Interviewer: The target is restriction endonuclease subunit S from Campylobacter.

Its sequence is: LLKNLDIIFNPSKAFIRELGDETLVSFVDMQSLSEDGYIQKQQIKPLGQLRSGSYTYFEKNDIVLAKITPCMENGKCAFAENLSTDIGLGSSEFHVLRCNKNKILPKFLFGFLNRRDIREQAAKRMTGASGHRRVPIDFYKNLEICTPPLEIQSQIIAEFEILEAQIKVRETKLEQAQNAYSKILNKYL

The starting minibinder is: SQKAIIEYMKELLDELEKVDLNNDKAIIKALKEMIFAYPFQRWYAEEALKRGKTELDKEIVKVFEKIEKAFNKVLKVLLKLLKEN

Computed backbone of the complex, before any changes:
Amino acid sequence: LLKNLDIIFNPSKAFIRELGDETLVSFVDMQSLSEDGYIQKQQIKPLGQLRSGSYTYFEKNDIVLAKITPCMENGKCAFAENLSTDIGLGSSEFHVLRCNKNKILPKFLFGFLNRRDIREQAAKRMTGASGHRRVPIDFYKNLEICTPPLEIQSQIIAEFEILEAQIKVRETKLEQAQNAYSKILNKYL
Amino acid sequence: SQKAIIEYMKELLDELEKVDLNNDKAIIKALKEMIFAYPFQRWYAEEALKRGKTELDKEIVKVFEKIEKAFNKVLKVLLKLLKEN
């Protein structure tokens, strides 16, 4: 079970009250999460501008998951590898998982949680009113995972990253070709 | 459980075998679903091969061999597509 792997679920932000208003944070709204596992954009803001909001706290190397319909079903999530500041704040509709690297590597857990069948299981466990259905955090706490030794997790992550890079190269080339074609059509239509 | 994992592996195989190899977006979508699944399932099958004791261990190995063949077929098509002018 994930709850037995020393994972912090939705870490406390109480300490943020003690930080100065000038502290820079990375703001990530729901639109800023991709469906491909990364943060698409970050807005660097002084903390003072964000104190009135109900924002979810996270840090670099946290797993950030949309919990609300339809964003969760659409696969809006990120492994927060490239956070620009020490502190991230984002949508109140995020769940945040923070790994203990002595028990499980965060990118390995992210890969597991991003599986289509896991998202389908999460969808079946959503609760709440129509249009406001959310995955309860207990769904993630009670997930079963087959965890290889940490060295093997690292090897799986390395191959995952190779595949990801290969797909991205091809995806970028496809997008470039499509954009060139659309540009030509727009000239003559 | 091993049975649940075998069931998941068979679903992966079905999805890979259904990929329209003439559709670049379908190929990319299928491969994105395999980023984690392929290297994990390869490790899982390698462990089953080392044990080699039960019919479930043998089934895991057999199903992964089919997954490997299907995955490589899809991946080869993707790699070829972007070299063509």
């Amino acid at each position: 079970l994930l709850k037995n792997l020393d994972i912090i679920f939705n870490p406390s932000k109480a300490f943020i009250r003690e930080l100065g208003d000038e502290t820079l944070v990375s703001f990530v709204d729901m639109q800023s999460l991709s469906e491909d596992g990364y943060i698409q954009k970050q807005q660097i803001k002084p903390l003072g501008q964000l104190r009135s909001g109900s924002y979810t706290y996270f840090e670099k190397n946290d797993i950030v998951l949309a919990k609300i319909t339809p964003c969760m079903e659409n696969g809006k999530c990120a492994f927060a590898e490239n956070l620009s500041t020490d502190i991230g704040l984002g949508s109140s509709e995020f769940h945040v998982l923070r790994c203990n690297k002595n028990k499980i590597l965060p990118k390995f857990l992210f890969g597991f949680l991003n599986r289509r069948d896991i998202r389908e299981q999460a969808a079946k466990r959503m609760t709440g009113a129509s249009g406001h259905r959310r995955v309860p955090i207990d769904f993630y706490k009670n997930l079963e995972i087959c965890t290889p030794p940490l060295e093997i997790q690292s090897q799986i992550i390395a191959e995952f990253e190779i595949l990801e890079a290969q797909i991205k190269v091809r995806e970028t080339k496809l997008e470039q070709a499509q954009n060139a074609y659309s540009k030509i059509l727009n000239k003559y239509l | 459980s091993q049975k649940a994992i075998i069931e998941y592996m068979k679903e992966l195989l079905d999805e890979l075998e259904k990929v329209d190899l003439n559709n670049d977006k379908a190929i990319i979508k299928a491969l994105k679903e395999m980023i984690f699944a392929y290297p994990f399932q390869r490790w899982y099958a390698e462990e089953a091969l080392k044990r080699g004791k039960t019919e479930l261990d043998k089934e895991i190995v057999k199903v992964f061999e089919k997954i490997e063949k299907a995955f490589n077929k899809v991946l080869k098509v993707l790699l070829k597509l972007l070299k063509e002018n």

All structures and outcomes here are computed predictions, not experimental measurements.

What does Y38F do in the binder's second helix?

Designer: Y38 only grazes the target's E159, and the change is predicted to be harmless. The phenylalanine makes no lasting contact, so the hydroxyl probably contributes little. The starting design stays in place.

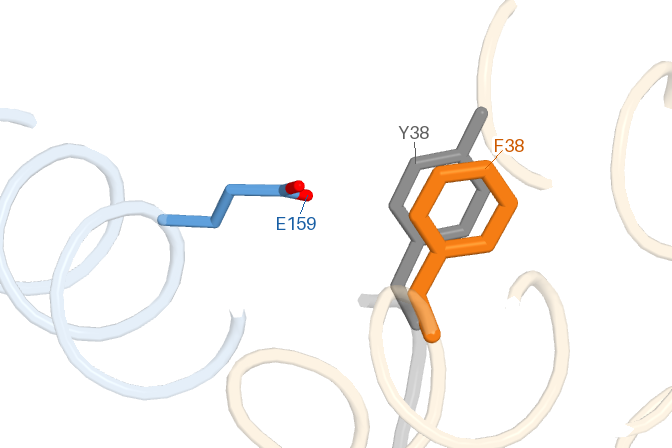
Y38F near target E159, with the old side chain in gray, the new one in orange and the target's residues in blue. Here and below, any dashes link polar atoms that lie close in one sampled model; the text counts only contacts that most of the models share.

Interviewer: What about reversing a charge with K53E?

Designer: K53 sits in a binder loop, with no stable hold on the target. Predicted affinity stays about level, and lysine remains. Glutamate finds no partner either, which likely explains the indifference to charge.

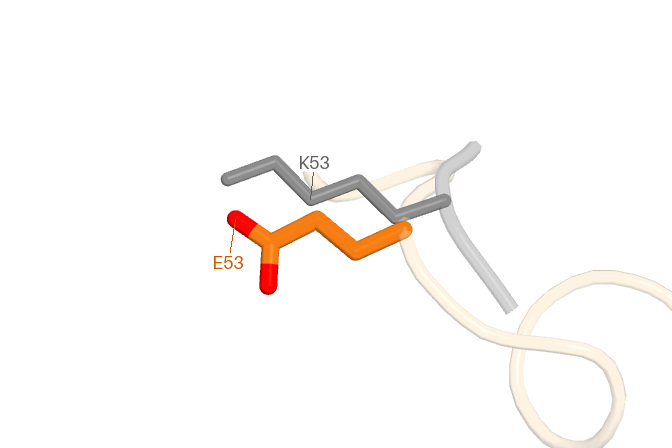
K53E, with no target residue close enough to be drawn.

Interviewer: And F40Y?

Designer: F40, in the binder's second helix, rests against target F108 and C146. This variant is predicted to bind more tightly and becomes the best design so far. Tyrosine lies against target F108 and F112 and forms a hydrogen bond to the backbone of C146. The site seems to suit an aromatic ring with a polar tip, which can cover nonpolar surface while pairing with the main chain.

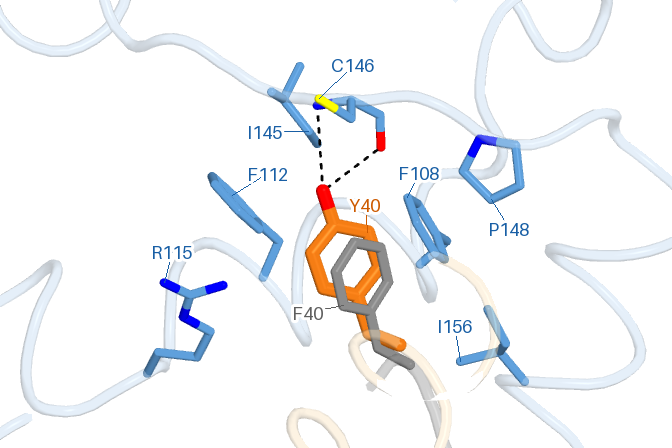
F40Y among target residues including F108, F112 and C146.

Interviewer: What happens with Y40R at the same position?

Designer: It replaces the tyrosine that touches those two target rings and the C146 backbone. Predicted affinity falls sharply, so Y40 stays. Arginine still reaches target F108 and F112, but it loses the hydrogen bond and puts a positive charge near target R115. The binder's F36 also trades target F108, F112 and R115 for F110 and F160. Repulsion and disturbed aromatic packing probably both contribute.

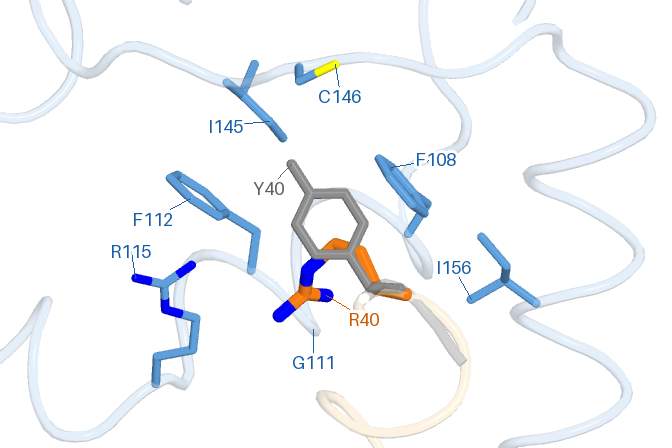
Y40R with target residues including F108, F112, R115 and C146.

Interviewer: How does I5E fare?

Designer: I5, in the binder's first helix, has no consistent target contact. The modelled interface improves, making this the best design so far, with I5E+F40Y. Glutamate forms a salt bridge with target R115, and the binder's E11 gains one with target R116. These acids also lie near the target's D117 and E120, respectively, but attraction to the arginines apparently outweighs that repulsion.

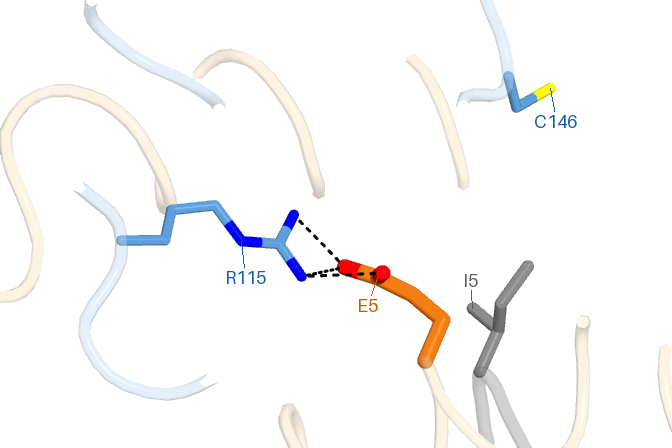
I5E with target R115 and C146.

Interviewer: Further along that helix, what does L12N do?

Designer: L12 just brushes target R116. The change is predicted to be tolerated, but is not carried forward. Asparagine has no steady partner. The binder's E15 loses its salt bridge to target R116, while binder E33 stops packing against R116 and pairs with target R119. Those shifts may roughly cancel.

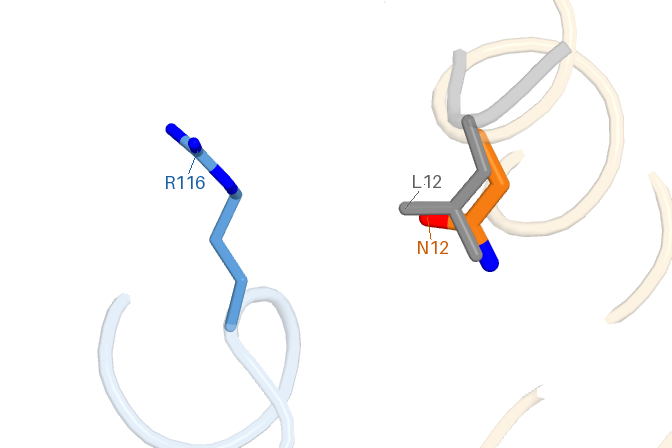
L12N beside target R116.

Interviewer: And L82I, in the binder's third helix?

Designer: L82 lies against target V169 and R170, with a backbone hydrogen bond to K173. Predicted binding hardly moves, so leucine stays. Isoleucine preserves those contacts and adds target Q166. Elsewhere, binder I35 gains target I167, while binder E11 loses its bridge to target R116. Either of these similarly sized nonpolar side chains seems to serve.

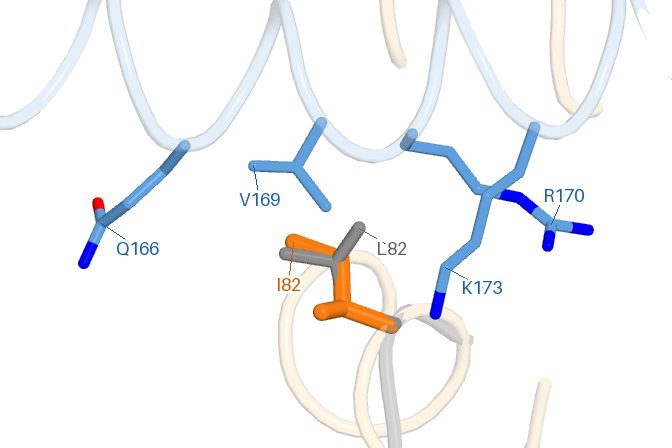
L82I with target Q166, V169, R170 and K173.

Interviewer: What comes of F36M?

Designer: F36, in the binder's second helix, nestles among target F108, G111, F112, R115 and I156. Replacing it is predicted to be harmful, and phenylalanine is kept. Methionine touches only target G111 and F160. Binder Y40 also loses target F112, although binder I35 gains I167. A slender, flexible chain probably cannot fill this hydrophobic site as a broad ring does.

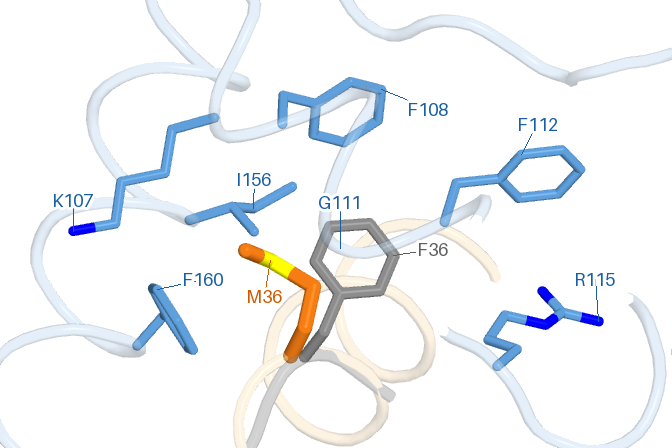
F36M among target residues including F108, G111, F112, I156 and F160.

Interviewer: What about W43V, on the same helix?

Designer: W43 covers target C146, T147, P148 and I152. The variant is predicted to bind more weakly, so tryptophan remains. Valine reaches only target P148 and I156. Despite some new contacts nearby, binder F36 also loses target F108, F112 and I156. The large ring likely both covers the target's loop and helps seat the binder's helix.

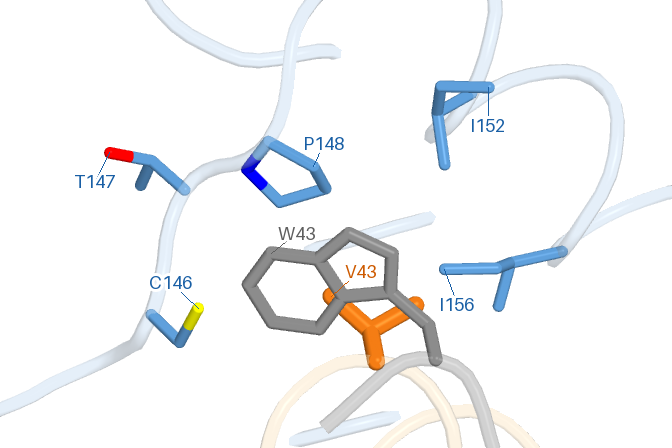
W43V with target C146, T147, P148, I152 and I156.

Interviewer: Returning to the first helix, how does L12E fare?

Designer: It replaces the leucine that skims target R116. Predicted affinity is essentially unchanged, and L12 stays. Glutamate finds no lasting partner, and the binder's E11 and E33 lose their salt bridges to R116. The contacts don't explain why those losses cost so little, but both replacements suggest position 12 is peripheral.

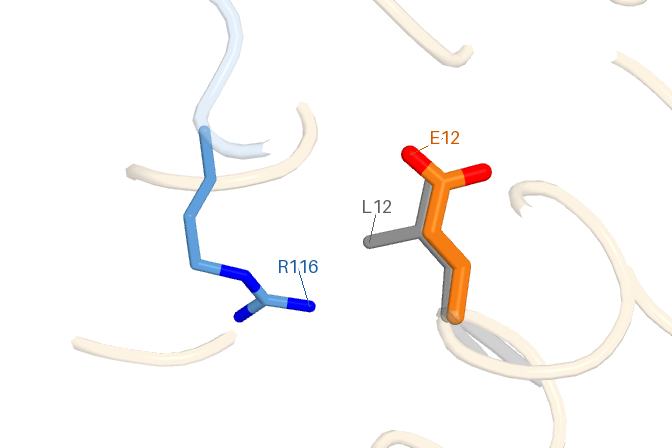
L12E beside target R116.

Interviewer: And E15D?

Designer: E15, also in the binder's first helix, forms a salt bridge with target R116. Shortening it is predicted to be harmless, though the change is not adopted. Aspartate keeps the bridge, while binder E33 exchanges its own bridge to R116 for a hydrogen bond to that residue's backbone. Either acid appears able to reach the flexible arginine.

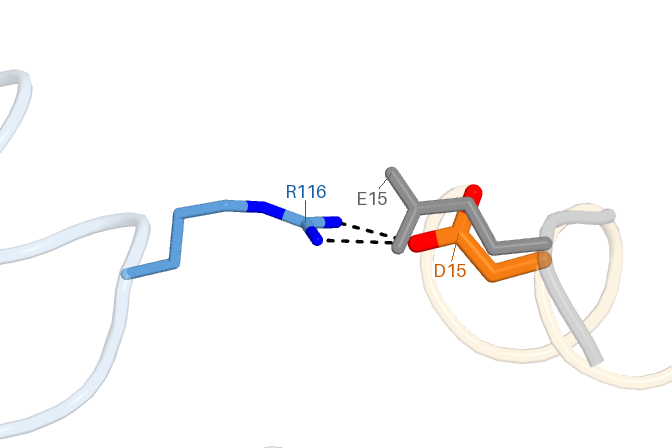
E15D beside target R116.

Interviewer: What does I35A do?

Designer: I35, in the binder's second helix, contacts target F160, L163 and E164. The change is predicted to be advantageous, and the best design so far now carries I5E+I35A+F40Y. Alanine still touches target F160 and L163, and the binder's F36 gains F160. Binder L75 and L78 lose their packing with target L163 and I167, respectively. A smaller side chain may let the neighbouring ring settle more fully into its site.

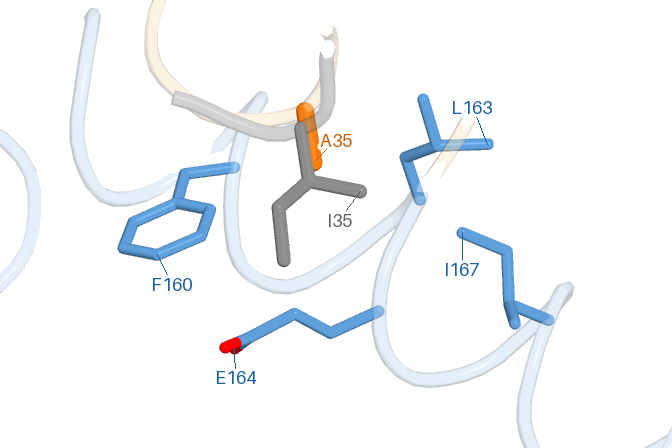
I35A with target F160, L163, E164 and I167.

Interviewer: How about L81Y?

Designer: L81, in the binder's third helix, leans on target R170. The modelled interface is about as good as before, so leucine is retained. Tyrosine keeps that contact, adds a hydrogen bond to R170 and reaches target K173. These additions may be too exposed to water to bring much benefit.

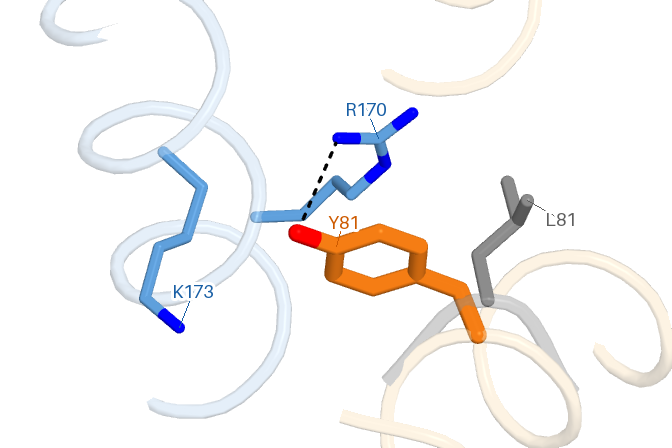
L81Y with target R170 and K173.

Interviewer: What happens with E15L?

Designer: This removes the binder acid paired with target R116. Predicted affinity holds roughly steady, and E15 stays. Leucine makes only glancing contact with R116, and binder E11 and E33 also lose their bridges to it, though E33 gains a hydrogen bond to its backbone. Together with the aspartate variant, this suggests the bridge from position 15 is dispensable.

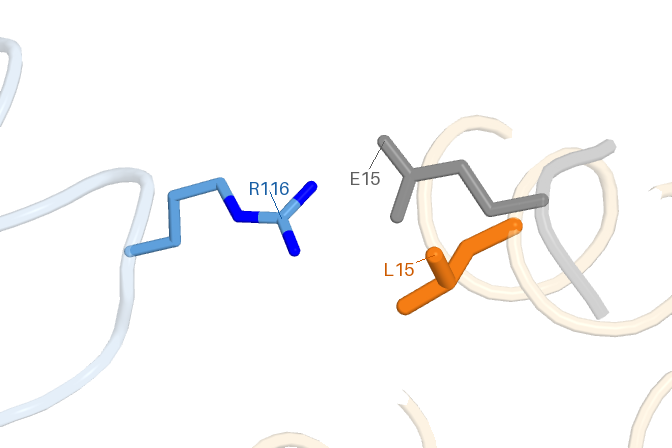
E15L beside target R116.

Interviewer: And L75M?

Designer: L75, in the binder's third helix, scarcely reaches target L163 and Q166. Methionine is predicted to be tolerated, without being carried forward. It settles against target L163, while binder L78 loses target Q166, perhaps an even trade.

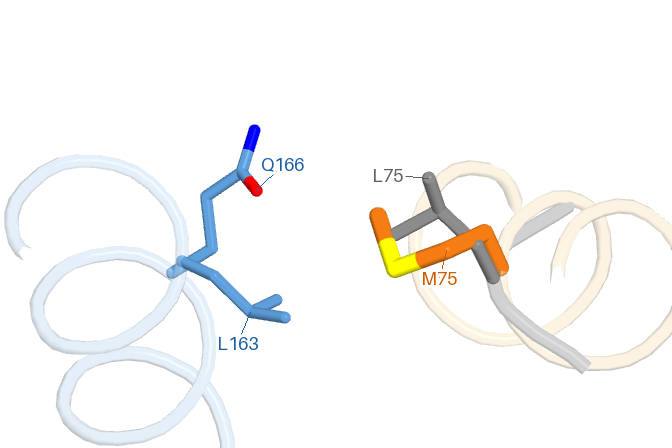
L75M with target L163 and Q166.

Interviewer: One helical turn away, what does F71Y do?

Designer: F71 rests on target L163. The variant is predicted to bind about equally well, so phenylalanine stays. Tyrosine makes the same contact, and its hydroxyl finds no target partner, which probably explains why it lacks the benefit seen at position 40.

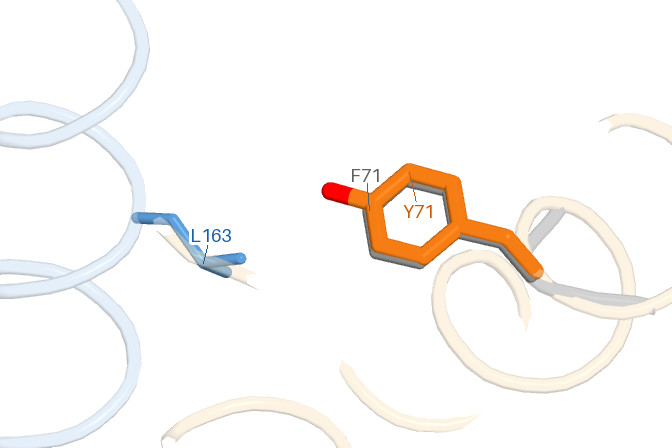
F71Y beside target L163.

Interviewer: What about D24E?

Designer: D24, early in the binder's second helix, forms a salt bridge with target R170 and touches L174. The change is predicted to be neutral, and aspartate remains. Glutamate keeps the bridge but loses L174, suggesting that this contact matters little.

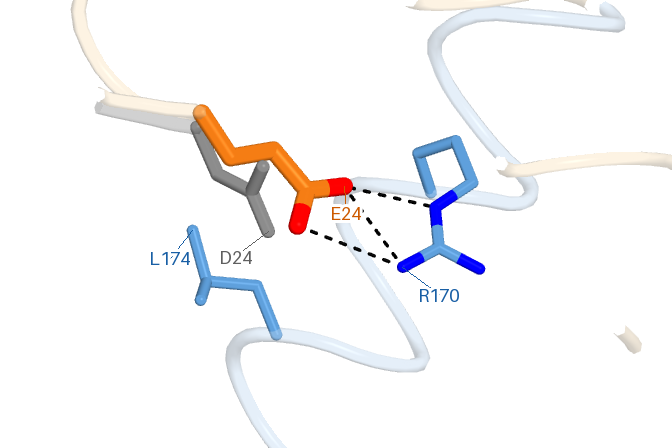
D24E with target R170 and L174.

Interviewer: Which design ranks best overall?

Designer: The one with I5E+I35A+F40Y. It is predicted to bind far more tightly than the starting design, and its interface is modelled with confidence.

Its sequence is: SQKAEIEYMKELLDELEKVDLNNDKAIIKALKEMAFAYPYQRWYAEEALKRGKTELDKEIVKVFEKIEKAFNKVLKVLLKLLKEN

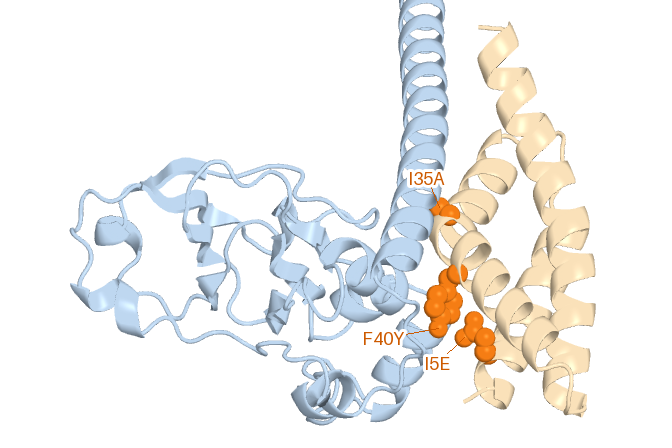
The whole final complex, with the target in pale blue, the binder in pale orange and the side chains changed by I5E+I35A+F40Y as orange spheres.

Interviewer: What does this target want from a binder?

Designer: The predictions favor an aromatic face on the binder's second helix. Phenylalanine at 36 fills the site around target F108, F112, I156 and F160. Tyrosine at 40 combines ring packing with a hydrogen bond to the target's C146 backbone, and tryptophan at 43 covers the target's surface around P148 and I152. Beside these rings, position 35 does better with a small alanine than with isoleucine.

Around that core, the predictions favor an acid at binder position 5, facing target R115. The modelled interface also has salt bridges from binder K32 to target D36 and E171, and from binder R42 to target E159, though no variant tests their worth. Binder positions 12, 15, 24, 38 and 53 accept the replacements tried, as do 71, 75, 81 and 82 in the third helix, so an extra contact there need not raise predicted affinity.

What the predictions disfavor is exchanging the rings at binder positions 36 and 43 for smaller nonaromatic side chains and, above all, putting a positively charged arginine at 40, next to the target's R115.